Tuning a minibinder against a threonyl-tRNA synthetase

The surface that the binder covered on threonyl-tRNA synthetase from Hyphomicrobiales was a hydrophobic patch of helix and strand, rimmed by arginine, lysine and glutamate side chains. All structures and binding effects described here were computed, and however reasonable they look, none was measured.

The target sequence, possibly a single domain of the enzyme: MLTGPLCRAGRALVEISRDNLAKLSKVDASVIEDFERKIDKPSAETINQLQSALEDLGAVFIPEDERGVGVRLKFTASEAKRIAILEGEGGIIAQDDVT

The starting 94-residue minibinder: HHDHDDNGDHIPLTPEERENLLRQGNIVFAVGRDELYEARNLEEYEQAARLATGTVNMFGDIAAISGDPIFARMPARRSAELERVVAAERARLQ

Folding the sequences together gives this model.
Amino acid sequence: MLTGPLCRAGRALVEISRDNLAKLSKVDASVIEDFERKIDKPSAETINQLQSALEDLGAVFIPEDERGVGVRLKFTASEAKRIAILEGEGGIIAQDDVT
Amino acid sequence: HHDHDDNGDHIPLTPEERENLLRQGNIVFAVGRDELYEARNLEEYEQAARLATGTVNMFGDIAAISGDPIFARMPARRSAELERVVAAERARLQ
Repeated sequence: MLTGPLCRAGRALVEISRDNLAKLSKVDASVIEDFERKIDKPSAETINQLQSALEDLGAVFIPEDERGVGVRLKFTASEAKRIAILEGEGGIIAQDDVT
Repeated sequence: HHDHDDNGDHIPLTPEERENLLRQGNIVFAVGRDELYEARNLEEYEQAARLATGTVNMFGDIAAISGDPIFARMPARRSAELERVVAAERARLQ
């Protein structure tokens, strides 16, 4: 689920202001600011509007798992081919076999 | 014996692709780090920590696909920085 920090990170990646995100998402800029500053959490519907606007601009929110949570820009075709190969191998293996 | 095994055929990222992915990781890590410093309670701390940890793991993925040993140091540097921040902020909040 999109959080204030994830919204801030996604907005930084796509290089837009709160005002421009407000226009694209149809969410008031003050609501976005309060969300990002963790002052007030808006409705799930409002959060989905923000997430959808950022995704339309090329942000990809990485689902949370034991490795954490994140956001990136949509891969280029060349990057996607290389990353897909790595993801198919499972990426970095977590070590919990110690001791 | 090899550090890389089996398929051995890493297709390295171009310098531009590598720099772009590292830039994205640095932006997101900085947000997660700043959020750790700004956390007012354990819930906010946990959200920030998961974001920063996810970014360290993304640096690890970039290092793996780049095939360049100099980039293997980026995940270690960011992990060490995160460990210091985590220790300081856990003490402040508890």

The binder laid its first two helices across this patch. Each design was made from, and compared with, the best one so far, called the reference.

The first design combined Q24->M and E35->R in helix 1, and was far less likely to bind, by the model. Q24 had rested against target L13 and L73 and hydrogen-bonded to the L73 backbone, while E35 had formed salt bridges with target R8 and K38. The variant could not be placed reliably. A lost hydrogen bond and charge repulsion were both plausible causes, and the mutations were dropped.

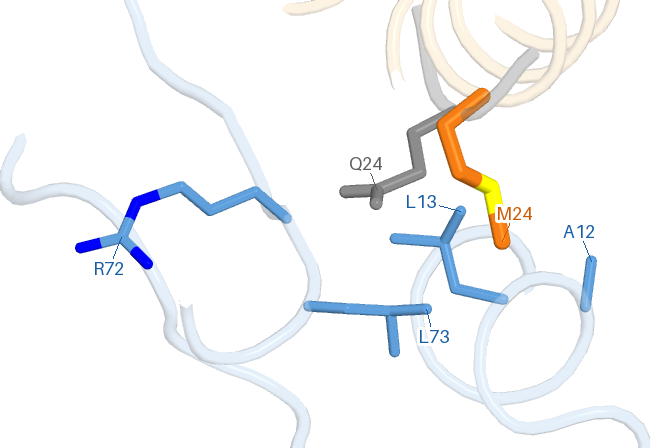
Q24->M overlaid on the reference pose near target L13 and L73, with the old side chain gray, the new one orange and target residues blue. Each close-up shows one of several predicted models, with close polar atoms joined by dashes; some don't hold up in repeat predictions, and the text doesn't count them.

R50->A, in helix 2, left computed binding about the same. Alanine gave up the salt bridge to target E64 but kept the backbone-to-backbone hydrogen bond with target V69, suggesting that the charge pair contributed little. The starting design remained the reference.

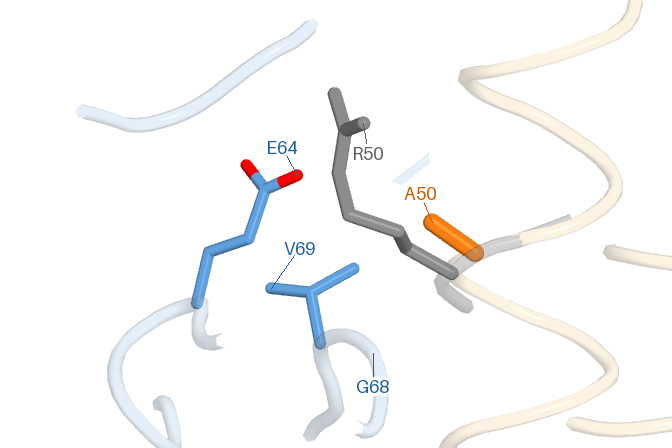
R50->A beside target E64, G68 and V69.

With T53->S and M58->I, both in helix 2, the design was expected to be a stronger binder. T53 had only grazed target R67, whereas serine hydrogen-bonded to its backbone. M58 had made marginal contact with target R72, whereas the branched isoleucine settled against target I62 on a strand. Either the polar bond or the hydrophobic packing could have supplied the gain, and both mutations entered the reference.

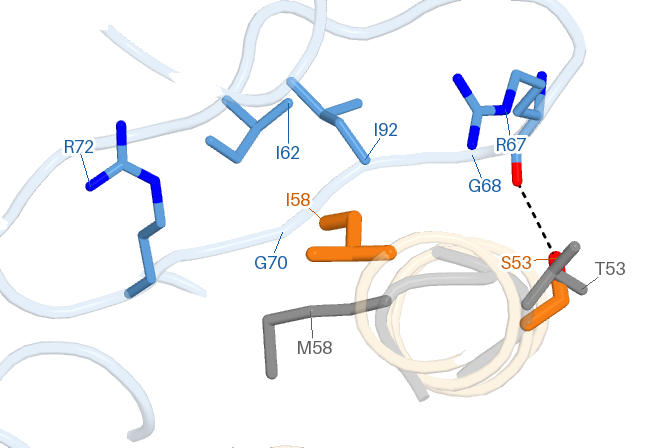
T53->S and M58->I with target I62, R67, G70 and R72.

D34->E, in helix 1, was expected to reduce affinity. In the reference, aspartate formed a salt bridge with target R8; glutamate still touched that arginine but no longer paired with its charge. The extra methylene probably put the carboxylate out of position, so D34 stayed.

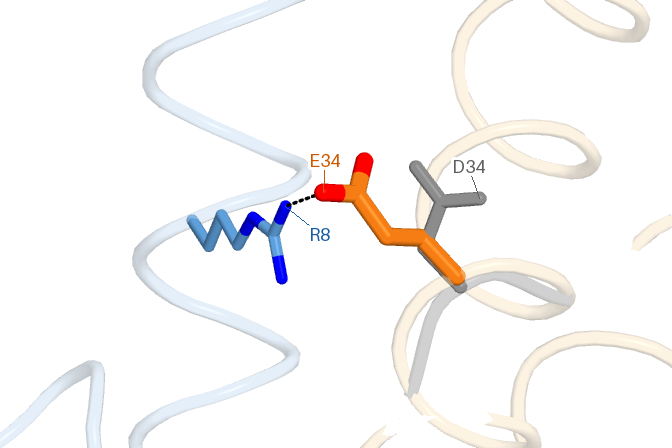
D34->E next to target R8.

The next design carried P12->Q in the loop before helix 1 and R50->Y in helix 2, and computed binding went down. Residue 12 kept its backbone hydrogen bond to target R82. Tyrosine preserved the hydrogen bonds to the backbone of target D65 and V69 but could not form a salt bridge with target E64, and binder D34 lost its bridge to target R8. Since alanine had been tolerated at position 50, the missing E64 pairing was an unlikely explanation alone. Neither mutation was kept.

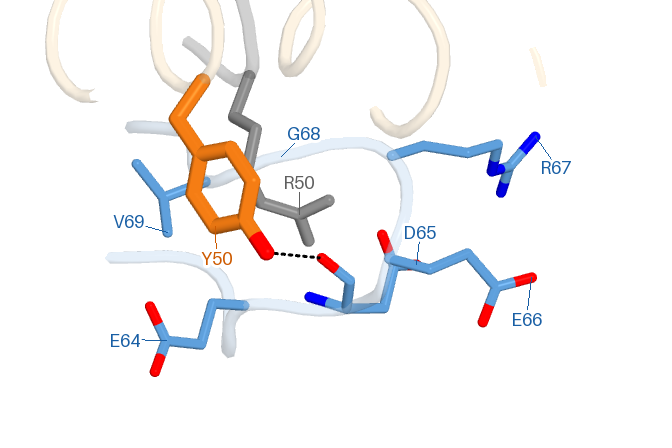
R50->Y among target E64, D65, G68 and V69.

D6->M together with E35->W gave what was expected to be a much weaker binder, and was set aside. Loop residue 6 had no lasting contact in either form. Tryptophan lay against target P5 and K38 but lacked the glutamate's salt bridges. Binder D34 and E38 also lost their bridges to target R8, and binder R40 came close to the like charge of target K38. Disruption of this charged network seemed the likeliest cause.

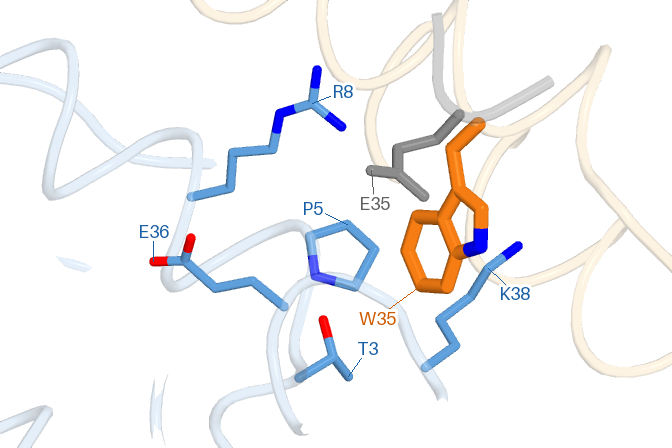
E35->W with target P5, R8 and K38.

Pairing R40->K, in the loop after helix 1, with S53->M made binding less likely, by the model. R40 and S53 had hydrogen-bonded to the backbone of target K38 and R67, respectively, while their replacements merely brushed target R37 and R67. Either lost bond might have mattered, and the reference stood.

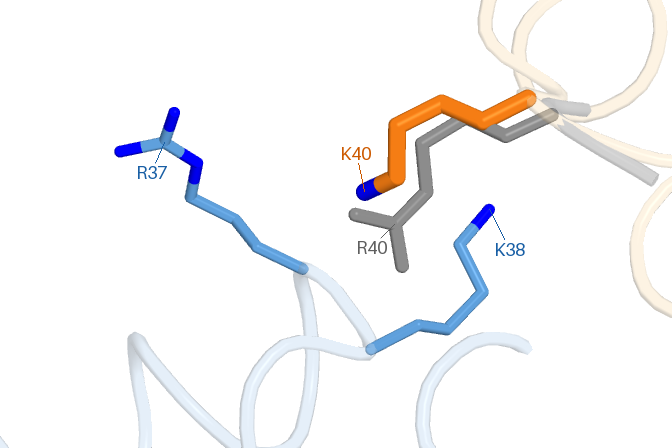
R40->K near target R37 and K38.

R50->P and L51->P were expected to reduce affinity sharply, and were discarded. R50 had engaged the target around E64 and V69, and L51 had nestled against target P5 and V69. No trustworthy pose emerged for the variant. Proline lacks a backbone amide hydrogen and restricts the chain's geometry, so consecutive prolines probably distorted helix 2.

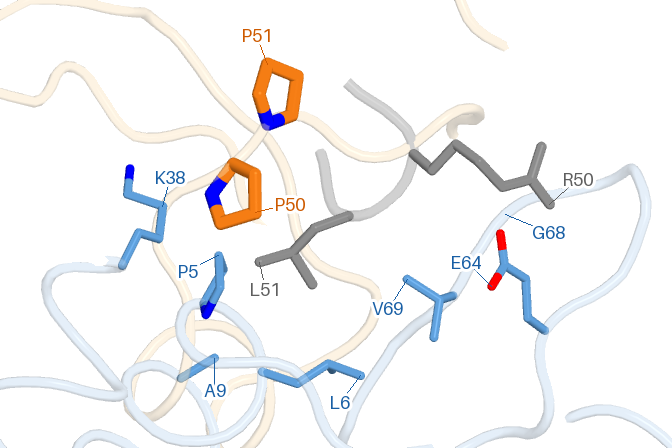
R50->P and L51->P overlaid on the reference pose, with target P5, E64 and V69.

Under D34->L, computed binding fell. Leucine lay against target R8 but had no charge with which to form a salt bridge. Taken with the glutamate result, this suggested that position 34 needed both the charge and the short reach of aspartate, which was retained.

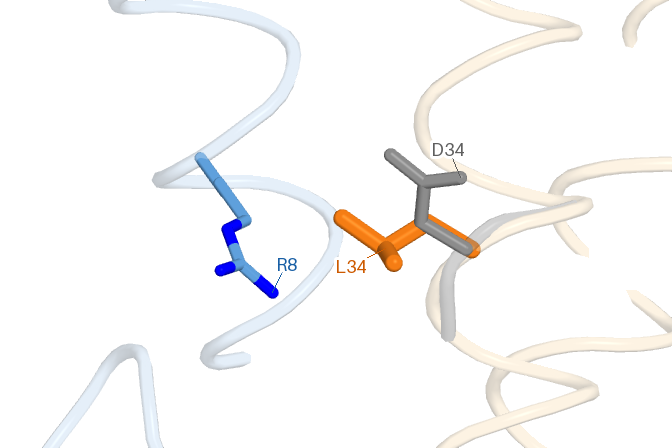
D34->L next to target R8.

A design with N7->D and L51->F was much less likely to bind, by the model. Loop residue 7 made no stable contact before or after. Phenylalanine kept touching target V69 but exchanged target P5 for L6 and A9. Meanwhile, binder R50 and S53 lost their hydrogen bonds to the backbone of target V69 and R67, and binder L21 left target F75. The larger ring may have wedged helix 2 out of place, and the pair was rejected.

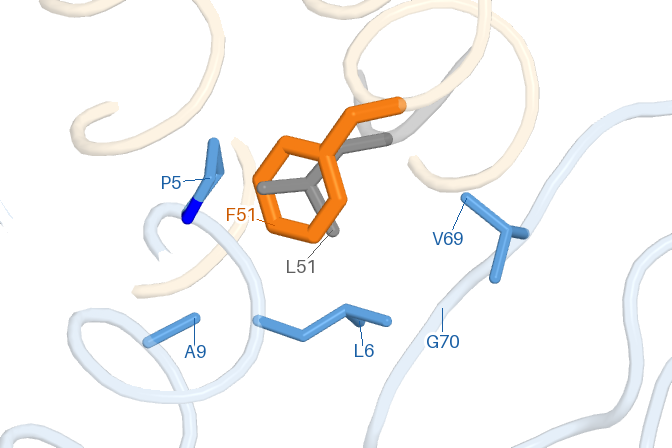
L51->F among target P5, L6, A9 and V69.

V86->L, in helix 3, was expected to enhance affinity. Neither valine nor leucine contacted the target consistently. Elsewhere, binder F59 gained packing against target R72 and binder I62 against target F75, while binder S53 lost its hydrogen bond to target R67. Leucine may have adjusted how the helices sat together, although no direct contact explained the gain. This design became the reference.

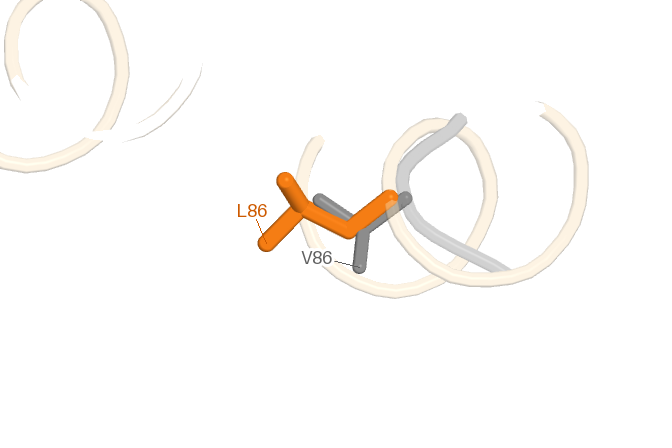
V86->L, with no target residue close enough to draw.

A64->R made no appreciable difference to computed binding. Although it belonged to helix 2, this position engaged the target with neither side chain, so the new charge apparently found no partner. The mutation was not carried forward.

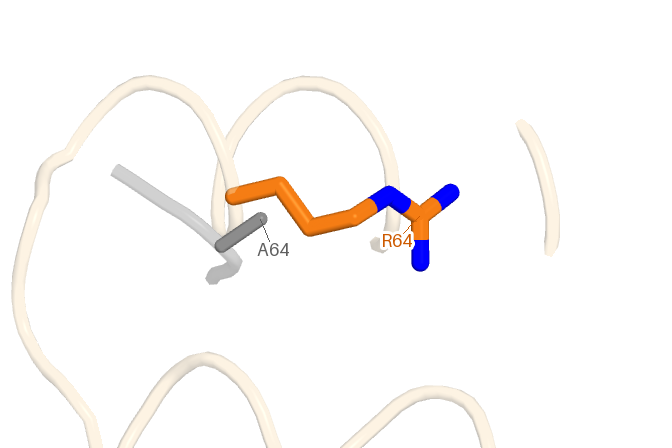
A64->R, with no target residue within drawing range.

With Q24->F, the design was expected to be a far weaker binder. The ring touched target L13, R72 and L73 but could not reproduce glutamine's hydrogen bond to the L73 backbone. Binder I11 gained contact with target I85, but binder L13, E17 and I58 lost contacts with target R82, S78 and G70, respectively. Hydrophobic bulk seemed a poor substitute for an amide that satisfied the target's strand backbone, and Q24 stayed.

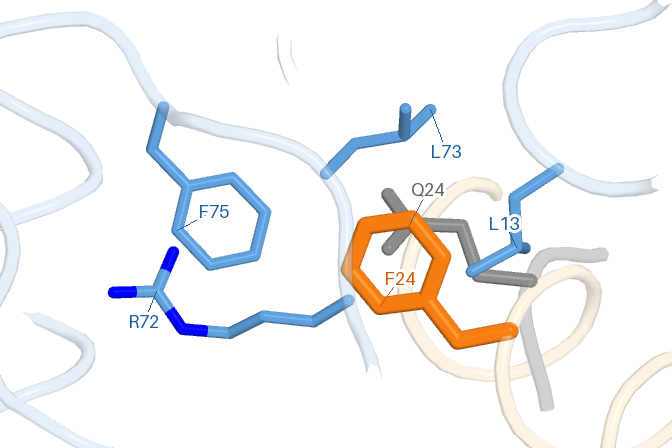
Q24->F with target L13, R72, L73 and F75.

T14->M, in the loop before helix 1, and E35->Q together lowered computed binding. Methionine made fuller contact with target R82 than threonine had. Glutamine still lay against target P5 but lost the salt bridges to target R8 and K38, and new hydrogen bonds from binder R40, Q47 and G54 evidently did not compensate. Because glutamine resembles glutamate in shape, the result pointed to charge at position 35, without isolating it. Both mutations were dropped.

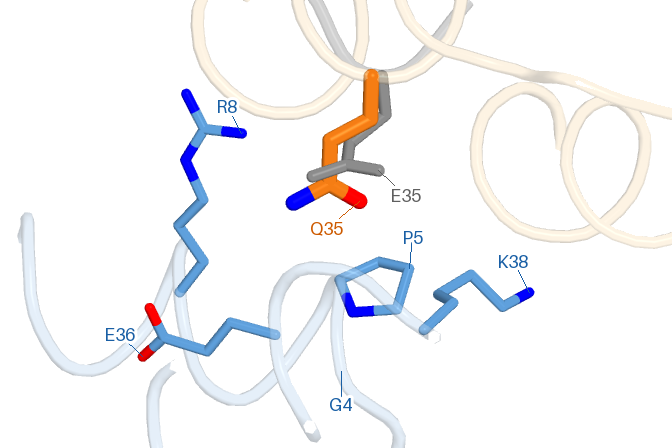
E35->Q near target P5, R8 and K38.

The binder mutations P12->A and I62->V were expected to reduce affinity. Alanine made a backbone hydrogen bond to target R82, which proline only skimmed in this reference. In helix 2, isoleucine had reached target F75 and I93, whereas the shorter valine held neither, and binder I58 and F59 lost contact with target G70 and R72. Poorer hydrophobic packing was the likelier cause, and the reference was unchanged.

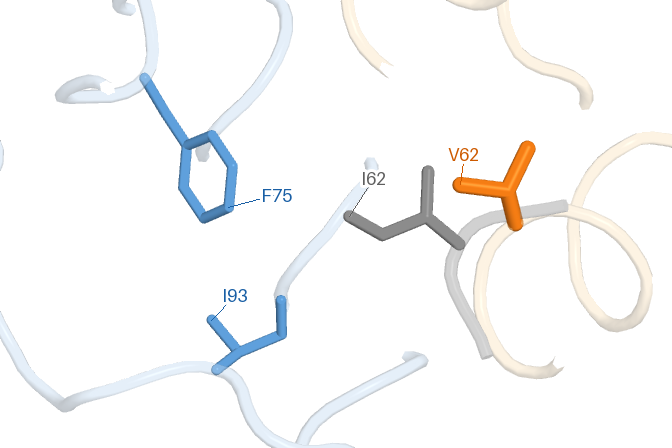
Binder I62->V beside target F75 and I93.

After L13->Y, in the binder loop preceding helix 1, computed binding dropped steeply. Leucine had leaned on target R82, while tyrosine lay against target E79 and I83 instead. Binder F59 lost target R72, and binder I62 lost target F75 and I93. Accommodating the ring probably disturbed the seating of helix 2, so leucine was kept.

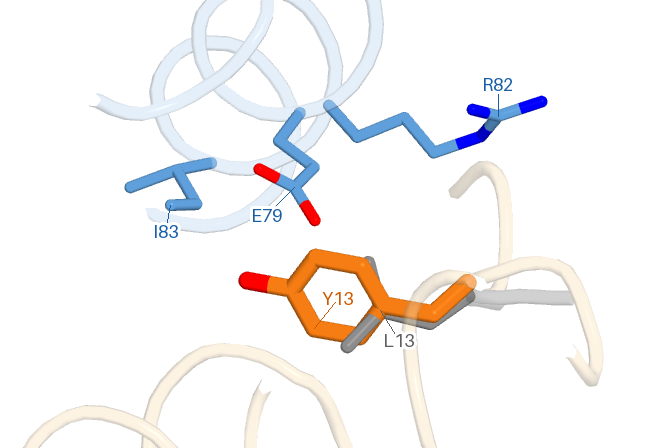
Binder L13->Y with target E79, R82 and I83.

A design bearing P69->R and P75->Y in helix 3 was about as likely to bind as the reference, by the model. Neither position had a persistent target contact before or after. Binder L21 and Q47 picked up target E79 and T3, while binder L13 let go of target R82, with no evident net effect. The mutations were not adopted.

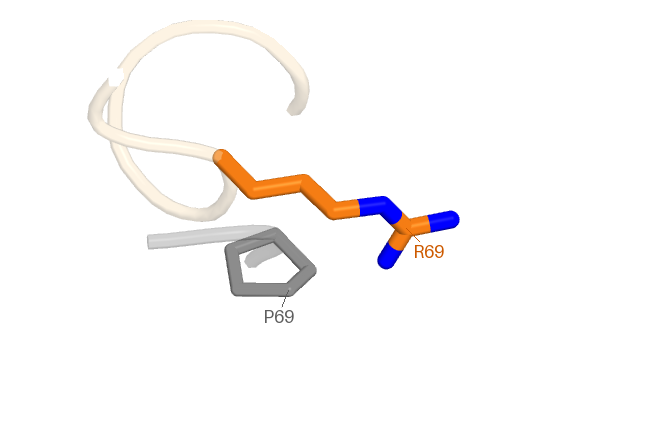
P69->R, with no target residue near enough to show.

E17->D and Q24->Y, both in helix 1, were expected to reduce affinity greatly. E17 had touched target E79, hydrogen-bonded to target S78 and formed a salt bridge with target R82, while Q24 had bonded to the target L73 backbone. The variant had no dependable pose. Aspartate may have fallen short of its partners, and tyrosine may have fitted poorly where the amide had been. Neither was retained.

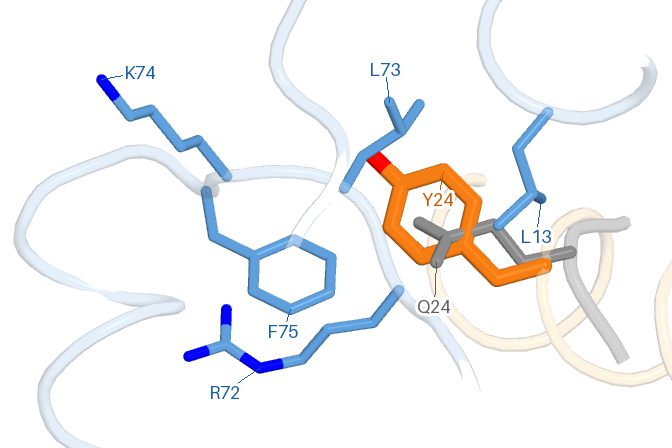
Q24->Y overlaid on the reference pose, with target L13, R72, L73 and F75.

The best design overall carried T53->S, M58->I and V86->L. It was expected to be a much stronger binder than the starting design, and its interface was predicted with confidence.

Its sequence: HHDHDDNGDHIPLTPEERENLLRQGNIVFAVGRDELYEARNLEEYEQAARLASGTVNIFGDIAAISGDPIFARMPARRSAELERVLAAERARLQ

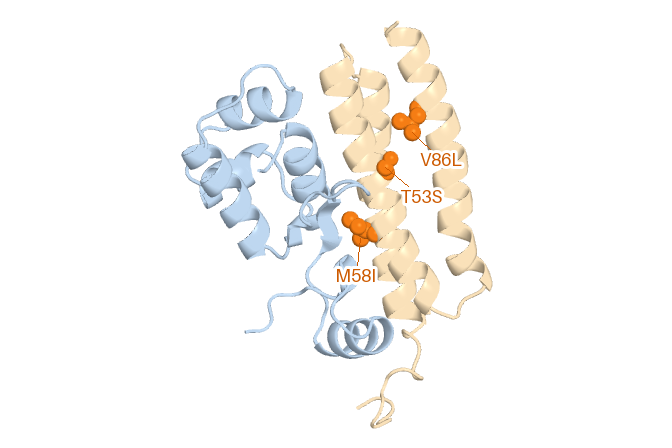
The final complex, with the target pale blue, the binder pale orange and side chains that differ from the start as orange spheres.

Against this target, the predictions favored closely fitted aliphatic side chains at binder L13, L51, I58 and I62, alongside the untested contacts of binder I27, V28, V31 and I65. Within that hydrophobic surface they favored glutamine at binder position 24, bonded to the target L73 backbone. At the rim they favored acids facing target R8 and K38, particularly aspartate at binder position 34 and glutamate at 35, and the best design also kept binder E17 paired with target R82. Leucine at binder position 86 helped from outside the interface, whereas alanine at 50 and the changes at 64, 69 and 75 mattered little.

The changes to avoid, by the model, were aromatic rings at binder positions 13 and 24 and lengthening or neutralizing D34. Paired mutations also argued, less conclusively, against a ring at binder position 51, a shorter side chain at 62, loss of the negative charge at 35 and prolines within helix 2.